# Mutations in an antibody Fv modelled against ribosomal protein bS16

Target, bacterial small ribosomal subunit protein bS16 (residues unprefixed): MVVIRLSRGGAKDRPFYNVVVTDSRNRRDGRFIERVGFYDPSAKEGAEGVRFKLDRVNHWVGVGAQVSDTVARLLKGYKPAAA

Starting Fv (heavy chain H: and light chain L:, each numbered sequentially): VH: EVQLQESGPSLVKPSQTLSLTCSVTGDSITKNGWSWIRKFPGNKLEYMGYIIFTGITYYHPSLKSRISITRDTSKNQHYLQLSSVTTEDTATYYCANGGRGYWGEGTLVTVSA VL: DIVLTQSPATLSVTPGDSVSLSCRASQSVRNALHWYQQKSHESPRLLIKYASTRESGIPSRFSGSGSGTDFTLSINSVETEDFGMYFCQQIRNLPLTFGGGTKLEIK

This is the structural model for those sequences.
Amino acid sequence: MVVIRLSRGGAKDRPFYNVVVTDSRNRRDGRFIERVGFYDPSAKEGAEGVRFKLDRVNHWVGVGAQVSDTVARLLKGYKPAAA
Amino acid sequence: EVQLQESGPSLVKPSQTLSLTCSVTGDSITKNGWSWIRKFPGNKLEYMGYIIFTGITYYHPSLKSRISITRDTSKNQHYLQLSSVTTEDTATYYCANGGRGYWGEGTLVTVSA
Amino acid sequence: DIVLTQSPATLSVTPGDSVSLSCRASQSVRNALHWYQQKSHESPRLLIKYASTRESGIPSRFSGSGSGTDFTLSINSVETEDFGMYFCQQIRNLPLTFGGGTKLEIK
């Protein structure tokens, strides 16, 4: 099943997450179809800690991808930067 | 088990608005994307548009002036409205989450005077 | 719009034959290509997703290959239940588009 979820990256003590479209049977941090954003839990105040490519997120959901609980929570609070 | 069922009139007069309902059981429409697709005589398939769990819609550009996809989350239903129909809109209409392999049975809508 | 061209339009075969159905895209869809089967008076049935991944419950005689612009659905040893229409669909870009279909029929 295709899902939108976090894929861990970053350093051992400084996790960083890509928001990826992938098959749910793949390893969390392995192969994916498309990167559609990021989540940096260590982002400094004032720095961009989350970003979504909303047009790509909406596309993949529209064609049947499910959204993990964690990504769904990040999306609910997400306000894109002003243009 | 997810099931989808289309309902609405099978005959619509030209210039009227075609209105169809998709009823979903076994899953919540607030978690996924839901589409309308139609199949014309001659086996041509057209993807009409979707509505996703945030309420955002996409419409095929050729239909954008005439199409509306809406939902009622309390009834777990989503709806297709297509205005100003002509005989060229005669088709079998499906609601679907095709990427997850879920399609309704389809409903034939004939546009005729 | 990405145009999908399916060939041949019709394949007439005897059960037991192996066949290949072609789908060619007007621009790269990478691996974002699905294959559907539709029998008379039925809804489309997803067979292959993302060019090569067989959907759960689909017999192993069905397989998909290709990427970019050139895709193939293969059916090893066609069975009587396999006759019907086969469509490809690209899901890389909006608007989503389908091919014109290939009719698989008994010779």

All structures and binding outcomes here are computed predictions, not experimental measurements.

## 1. L:Leu94Ser

L:Leu94Ser raises predicted affinity over the starting design. In CDR-L3, leucine only grazes the helical target residue His59, whereas serine hydrogen-bonds to it. A small hydroxyl side chain appears to suit the polar imidazole better. This mutant becomes the current lead.

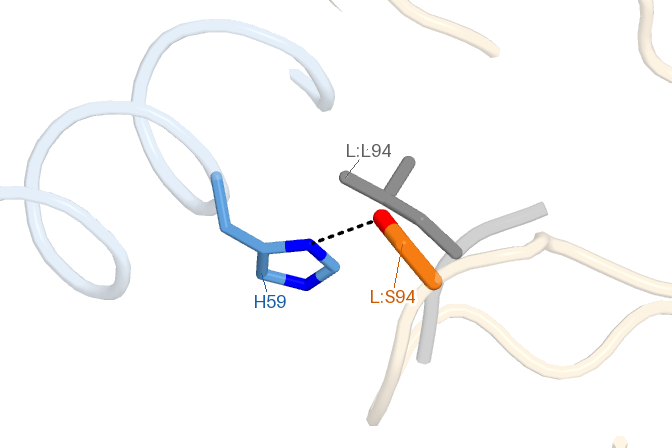
L:Leu94Ser beside target His59, with the old side chain gray, the new one orange and the target residue blue. Here and below, any dashes link polar atoms that lie close in one sampled model; the discussion ignores those that don't recur across predictions.

## 2. L:Leu96Arg

The L:Leu96Arg mutant's predicted engagement with the target weakens. Arginine keeps this CDR-L3 position's packing against Val63 and adds a hydrogen bond to the Gly62 backbone, while L:Ile91 gains contact with Trp60. These contacts do not explain the loss, although burying a long, charged side chain beside valine may be costly. The mutation is dropped.

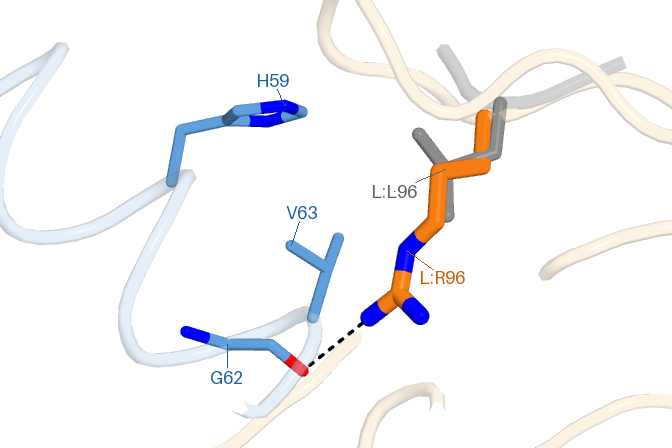
L:Leu96Arg with target His59, Gly62 and Val63.

## 3. L:Tyr50Phe + L:Leu96Asn

Carrying L:Tyr50Phe + L:Leu96Asn, the binder is expected to attach about as firmly as the current lead. In CDR-L2, phenylalanine preserves the tyrosine's packing against Val2, Ile33 and Trp60. L:Asn96 only brushes His59 and Val63, but H:Tyr50 gains packing on Asn58 and His59, possibly compensating. L:Lys49 also approaches the like-charged Arg25. Neither mutation is retained.

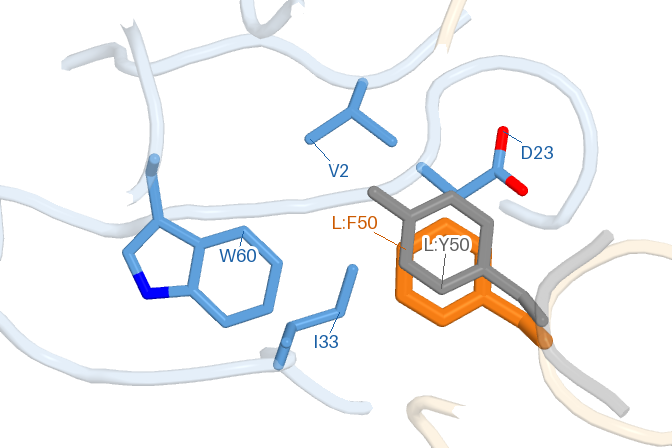
L:Tyr50Phe with target Val2, Asp23, Ile33 and Trp60.

## 4. H:Gly33Ala

The predicted outcome of H:Gly33Ala is an improvement in binding. Glycine in CDR-H1 makes only marginal contact with Val61 and Gly62, whereas alanine packs against Gly62. Its methyl group probably fills space left open by a target residue that has no side chain. Although the L:Ser94 hydrogen bond to His59 is lost in this model, the mutant becomes the current lead.

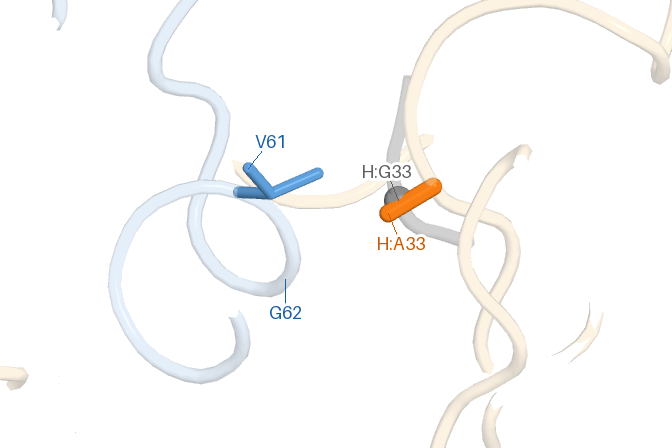
H:Gly33Ala with target Val61 and Gly62.

## 5. L:Tyr50Asn

Introduced into the current lead, L:Tyr50Asn produces a loss in predicted binding. Tyrosine lies against Val2, Ile33 and Trp60, while asparagine makes no stable contact with the target. A short, polar amide seems a poor substitute for an aromatic ring on this hydrophobic patch. Tyrosine stays.

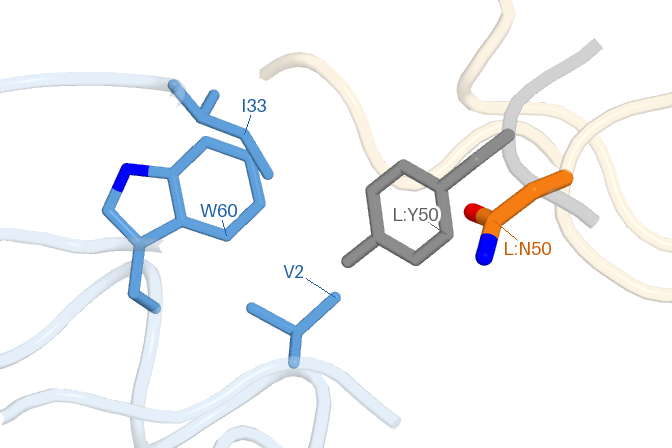
L:Tyr50Asn with target Val2, Ile33 and Trp60.

## 6. H:Gly98Pro

H:Gly98Pro lowers predicted affinity. The CDR-H3 glycine forms a backbone-to-backbone hydrogen bond with Gly64, in the loop following the target helix, and proline loses steady contact altogether. Proline adds bulk, restricts backbone angles and lacks an amide hydrogen, any of which could prevent this close approach. Glycine is kept.

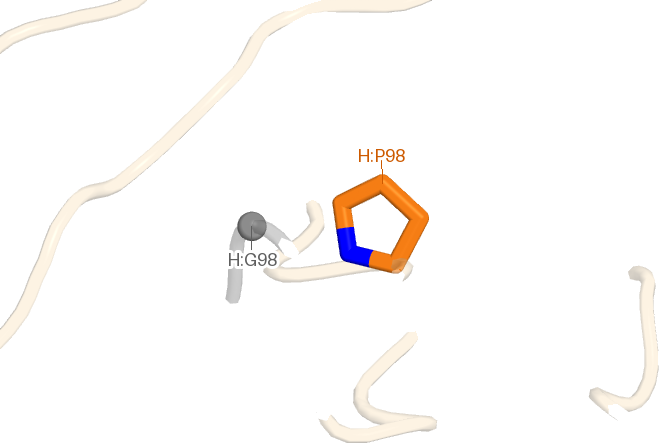
H:Gly98Pro, with the old binder superposed on the new pose and no target residue near enough to draw.

## 7. H:Ile56Gln + L:Arg92Asn

The H:Ile56Gln + L:Arg92Asn mutant's engagement with the target is predicted to fade. In CDR-H2, glutamine gives up the isoleucine's packing on Asn58. In CDR-L3, asparagine keeps the backbone hydrogen bond to Arg56 but loses the one to His59 and the salt bridge with Glu34.

The like-charge proximity of L:Arg92 to Arg56 disappears, but L:Arg30 now sits near Arg56, and L:Tyr50 leaves Trp60. Either mutation could be responsible, and both are discarded.

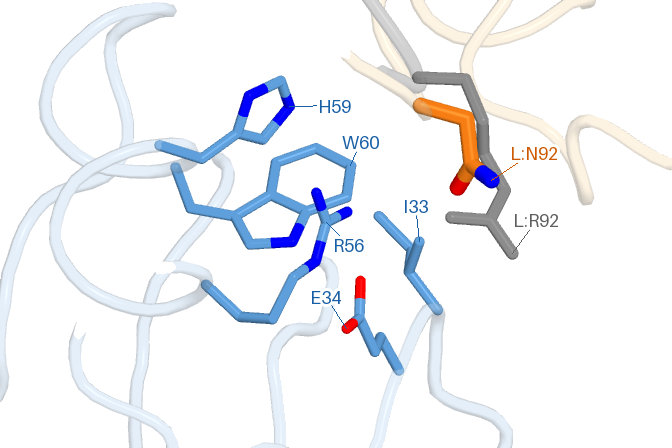
L:Arg92Asn with target Ile33, Glu34, Arg56, His59 and Trp60.

## 8. H:Ala33Gln + H:Gly98Asn

With H:Ala33Gln + H:Gly98Asn, the binder is expected to attach less firmly. H:Gln33 still packs against Gly62, but H:Asn98 loses the backbone bond to Gly64 and merely skims Gly62 and Val63. The hydrogen bond from H:Asn32 to Gln66 also disappears. Together with the proline result, this suggests that H:98 has little room for a side chain, though glutamine may contribute. The current lead stands.

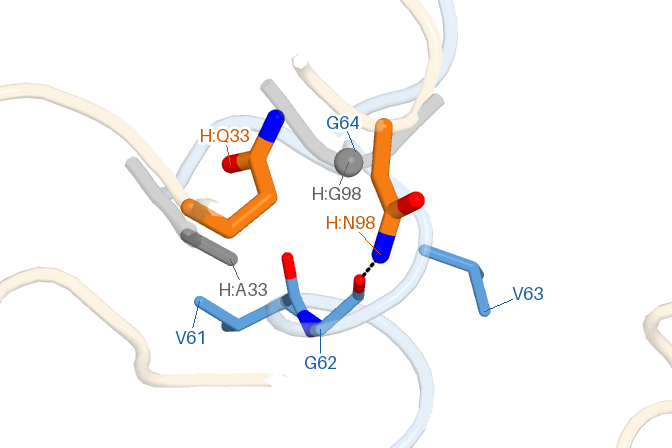
H:Ala33Gln + H:Gly98Asn with target Val61, Gly62, Val63 and Gly64.

## 9. L:Tyr50Phe

The computed outcome of L:Tyr50Phe alone is essentially no change in binding. Phenylalanine covers Val2, Ile33 and Trp60 as tyrosine does. Given the loss with asparagine, the ring appears to matter and the hydroxyl to be dispensable. The current lead keeps tyrosine.

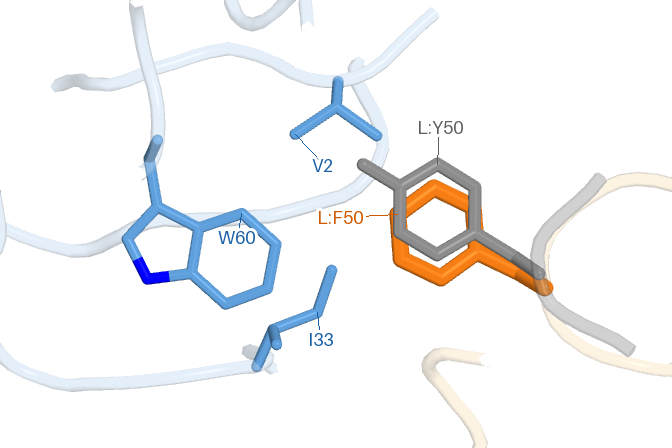
L:Tyr50Phe with target Val2, Ile33 and Trp60.

## 10. H:Ile56Ser + L:Leu96Pro

Introduced into the current lead, H:Ile56Ser + L:Leu96Pro produces a gain in predicted binding. Both new residues make less contact than their predecessors, with packing on Asn58 and Val63, respectively, reduced to a light touch. L:Tyr50 also loses Ile33 and Trp60.

However, H:Ala33 now packs on Val61, and H:Tyr50 packs on Asn58 and hydrogen-bonds to the His59 backbone. The smaller side chains may let the helix settle against the heavy chain, though their separate effects are unknown. Both pass into the current lead.

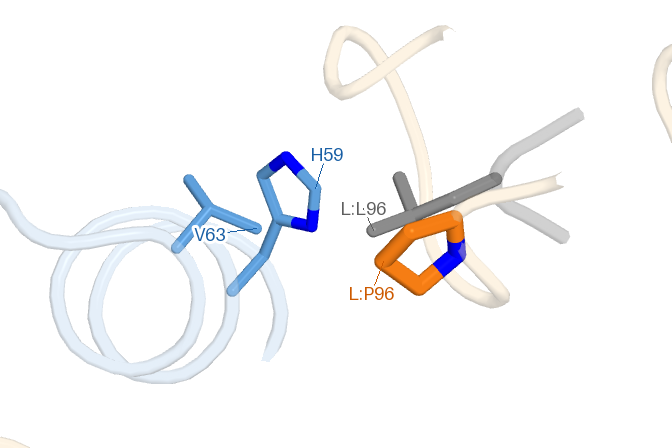
L:Leu96Pro with target His59 and Val63.

## 11. L:Ile91Pro

L:Ile91Pro sharply lowers predicted affinity. This CDR-L3 position keeps its backbone bond to His59 and its packing on Val63, but loses Trp60. L:Tyr50 and L:Arg92 gain contact with Trp60 and L:Pro96 with Val63, while hydrogen bonds from H:Asn32 to Gln66 and from L:Asn93 to Arg56 disappear. This exchange hardly explains so large a loss, and proline may also strain the loop. The mutation is rejected.

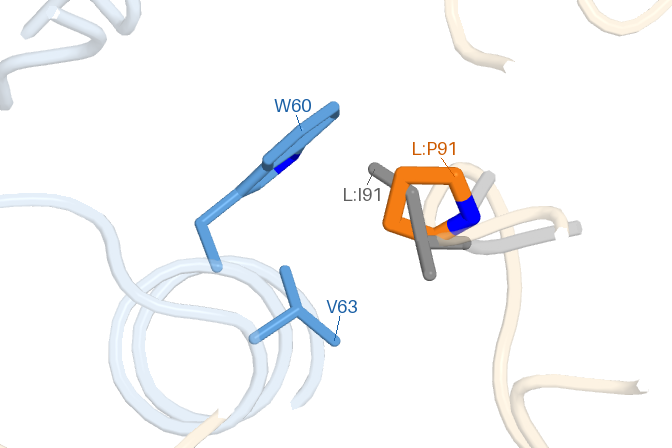
L:Ile91Pro with target Trp60 and Val63.

## 12. H:Phe53Leu + L:Ile91Gln

The H:Phe53Leu + L:Ile91Gln mutant's modelled engagement falls steeply. In CDR-H2, phenylalanine spans Val61, Val67 and Lys76, whereas leucine reaches only Val61. L:Gln91 retains the His59 backbone bond and Val63 packing but loses Trp60, and H:Tyr50 loses its bond to the His59 backbone. Reduced hydrophobic coverage at both sites is a plausible cause, but the effects cannot be separated. Neither mutation is kept.

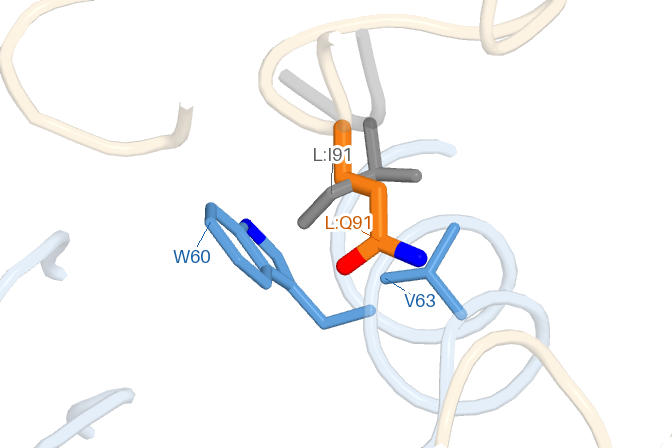
L:Ile91Gln with target Trp60 and Val63.

## 13. L:Asn93Asp + L:Ser94Leu

Carrying L:Asn93Asp + L:Ser94Leu, the binder is predicted to attach far less firmly. Asparagine hydrogen-bonds to Arg56, but aspartate forms no salt bridge in its place and only grazes His59. Leucine packs against His59, sacrificing the serine's backbone and side-chain hydrogen bonds. The first mutant points to leucine as a likely liability, perhaps because its bulk displaces this part of CDR-L3. The pair is dropped.

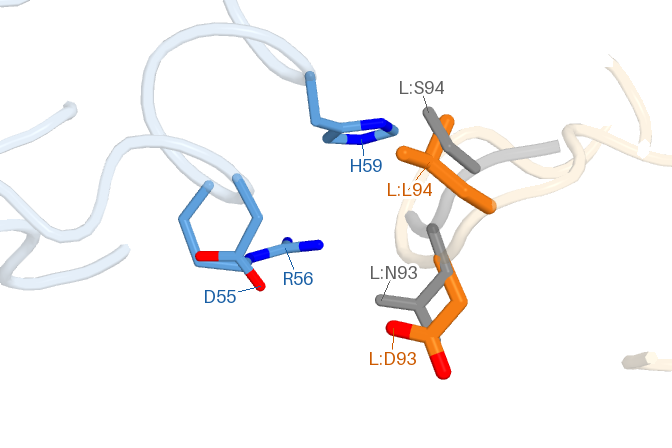
L:Asn93Asp + L:Ser94Leu with target Asp55, Arg56 and His59.

## 14. L:Ala32Leu + L:Glu55Leu + L:Ile91Val + L:Asn93Asp

The predicted outcome of L:Ala32Leu + L:Glu55Leu + L:Ile91Val + L:Asn93Asp is stronger binding. In CDR-L1, leucine reaches Trp60 where alanine had no steady contact. This may compensate for L:Val91, which gives up Trp60 while keeping the His59 backbone bond and Val63 packing. With L:Ser94 present, L:Asp93 now forms a salt bridge with Arg56. L:55, in CDR-L2, has no stable target contact before or after.

Elsewhere, H:Thr54 packs on Leu75 and L:Pro96 on Val63, L:Arg92 no longer crowds Arg56, and H:Asn32 loses its bond to Gln66. No single mutation can be credited, and all four enter the current lead.

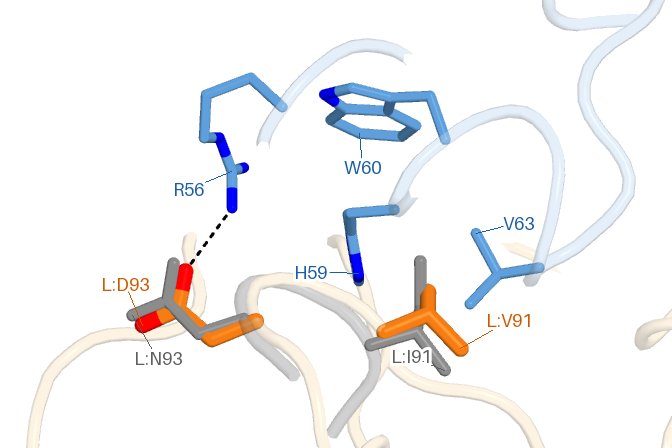
L:Ile91Val + L:Asn93Asp with target Arg56, His59, Trp60 and Val63.

## 15. H:Ile52Val + L:Ser94Lys

Introduced into the current lead, H:Ile52Val + L:Ser94Lys produces a large loss in predicted binding. Valine preserves CDR-H2 packing on Asn58 and Val61, although neighbouring H:Phe53 loses Val67, and L:Leu32 gains Ile33. Lysine trades the serine's hydrogen bonds to His59 for a salt bridge with Asp55. That trade is the likelier cause, consistent with the leucine results, but it is not isolated. Both mutations are discarded.

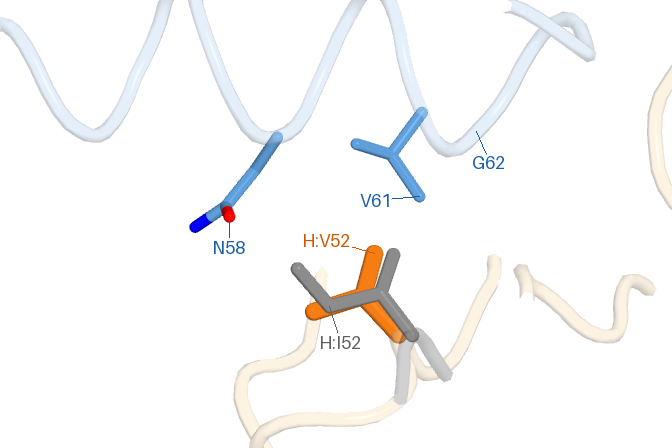
H:Ile52Val with target Asn58, Val61 and Gly62.

## 16. H:Thr54Arg + H:Gly98Leu + L:Arg30Phe + L:Asp93Asn

H:Thr54Arg + H:Gly98Leu + L:Arg30Phe + L:Asp93Asn greatly lowers predicted affinity. H:Arg54 only brushes Leu54 and Leu75, where threonine packed on Leu75. H:Leu98 loses the Gly64 backbone bond, as proline and asparagine did. L:Phe30 forfeits the arginine's hydrogen bond to the Ile33 backbone, and L:Asn93 reduces the Arg56 salt bridge to a hydrogen bond.

H:Tyr47 also loses its bond to the Gly62 backbone, and H:Phe53 leaves Ala72 and Lys76. New contacts of H:Asn32 with Gln66 and L:Leu32 with Ile33 apparently cannot offset these losses. The cause may be shared, and the current lead is unchanged.

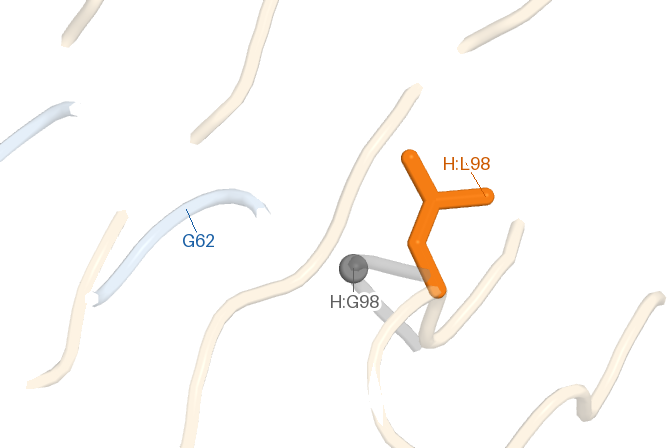
H:Gly98Leu with target Gly62, the old binder superposed on the new pose.

## Final design and target preferences

The best design is mutant 14: VH: EVQLQESGPSLVKPSQTLSLTCSVTGDSITKNAWSWIRKFPGNKLEYMGYIIFTGSTYYHPSLKSRISITRDTSKNQHYLQLSSVTTEDTATYYCANGGRGYWGEGTLVTVSA VL: DIVLTQSPATLSVTPGDSVSLSCRASQSVRNLLHWYQQKSHESPRLLIKYASTRLSGIPSRFSGSGSGTDFTLSINSVETEDFGMYFCQQVRDSPPTFGGGTKLEIK

It carries H:Gly33Ala + H:Ile56Ser + L:Ala32Leu + L:Glu55Leu + L:Ile91Val + L:Asn93Asp + L:Leu94Ser + L:Leu96Pro. Its predicted binding is far better than that of the starting design, and its interface is modelled with confidence.

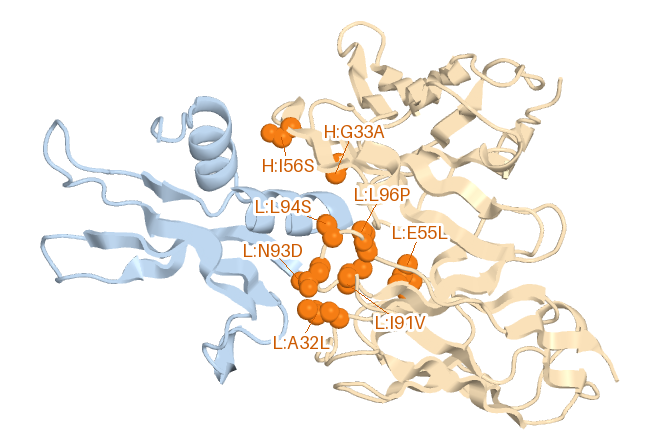
The final complex, with the target pale blue, the binder pale orange and side chains that differ from the start as orange spheres.

The predictions favor a close fit around the target helix from Arg56 to Val63 and the adjoining Gly64. Small residues suit the tightest positions: alanine at H:33 against Val61 and Gly62, glycine at H:98 for the backbone bond to Gly64, and serine at L:94 for hydrogen bonding to His59. The CDR-L3 backbone at L:91, L:92 and L:94 also engages His59, while L:Asp93 complements Arg56 when L:Ser94 is present. H:Tyr47, H:Tyr50 and H:Arg100 add hydrogen bonds to the target backbone.

Around this centre, the models favor nonpolar coverage: H:Ile52 on Val61, H:Phe53 across Val61, Val67, Ala72 and Lys76, L:Leu32 on Trp60, and an aromatic ring at L:50 by Val2. Val63 is served by valine or isoleucine at L:91 and a compact residue such as proline at L:96.

The predictions disfavor proline at L:91 or H:98, arginine at L:96 and asparagine at L:50. Other side chains at H:98 and bulky ones at L:94 also appear unfavorable, although that evidence comes mostly from combined mutations. A new salt bridge or hydrogen bond is not enough by itself to raise predicted affinity.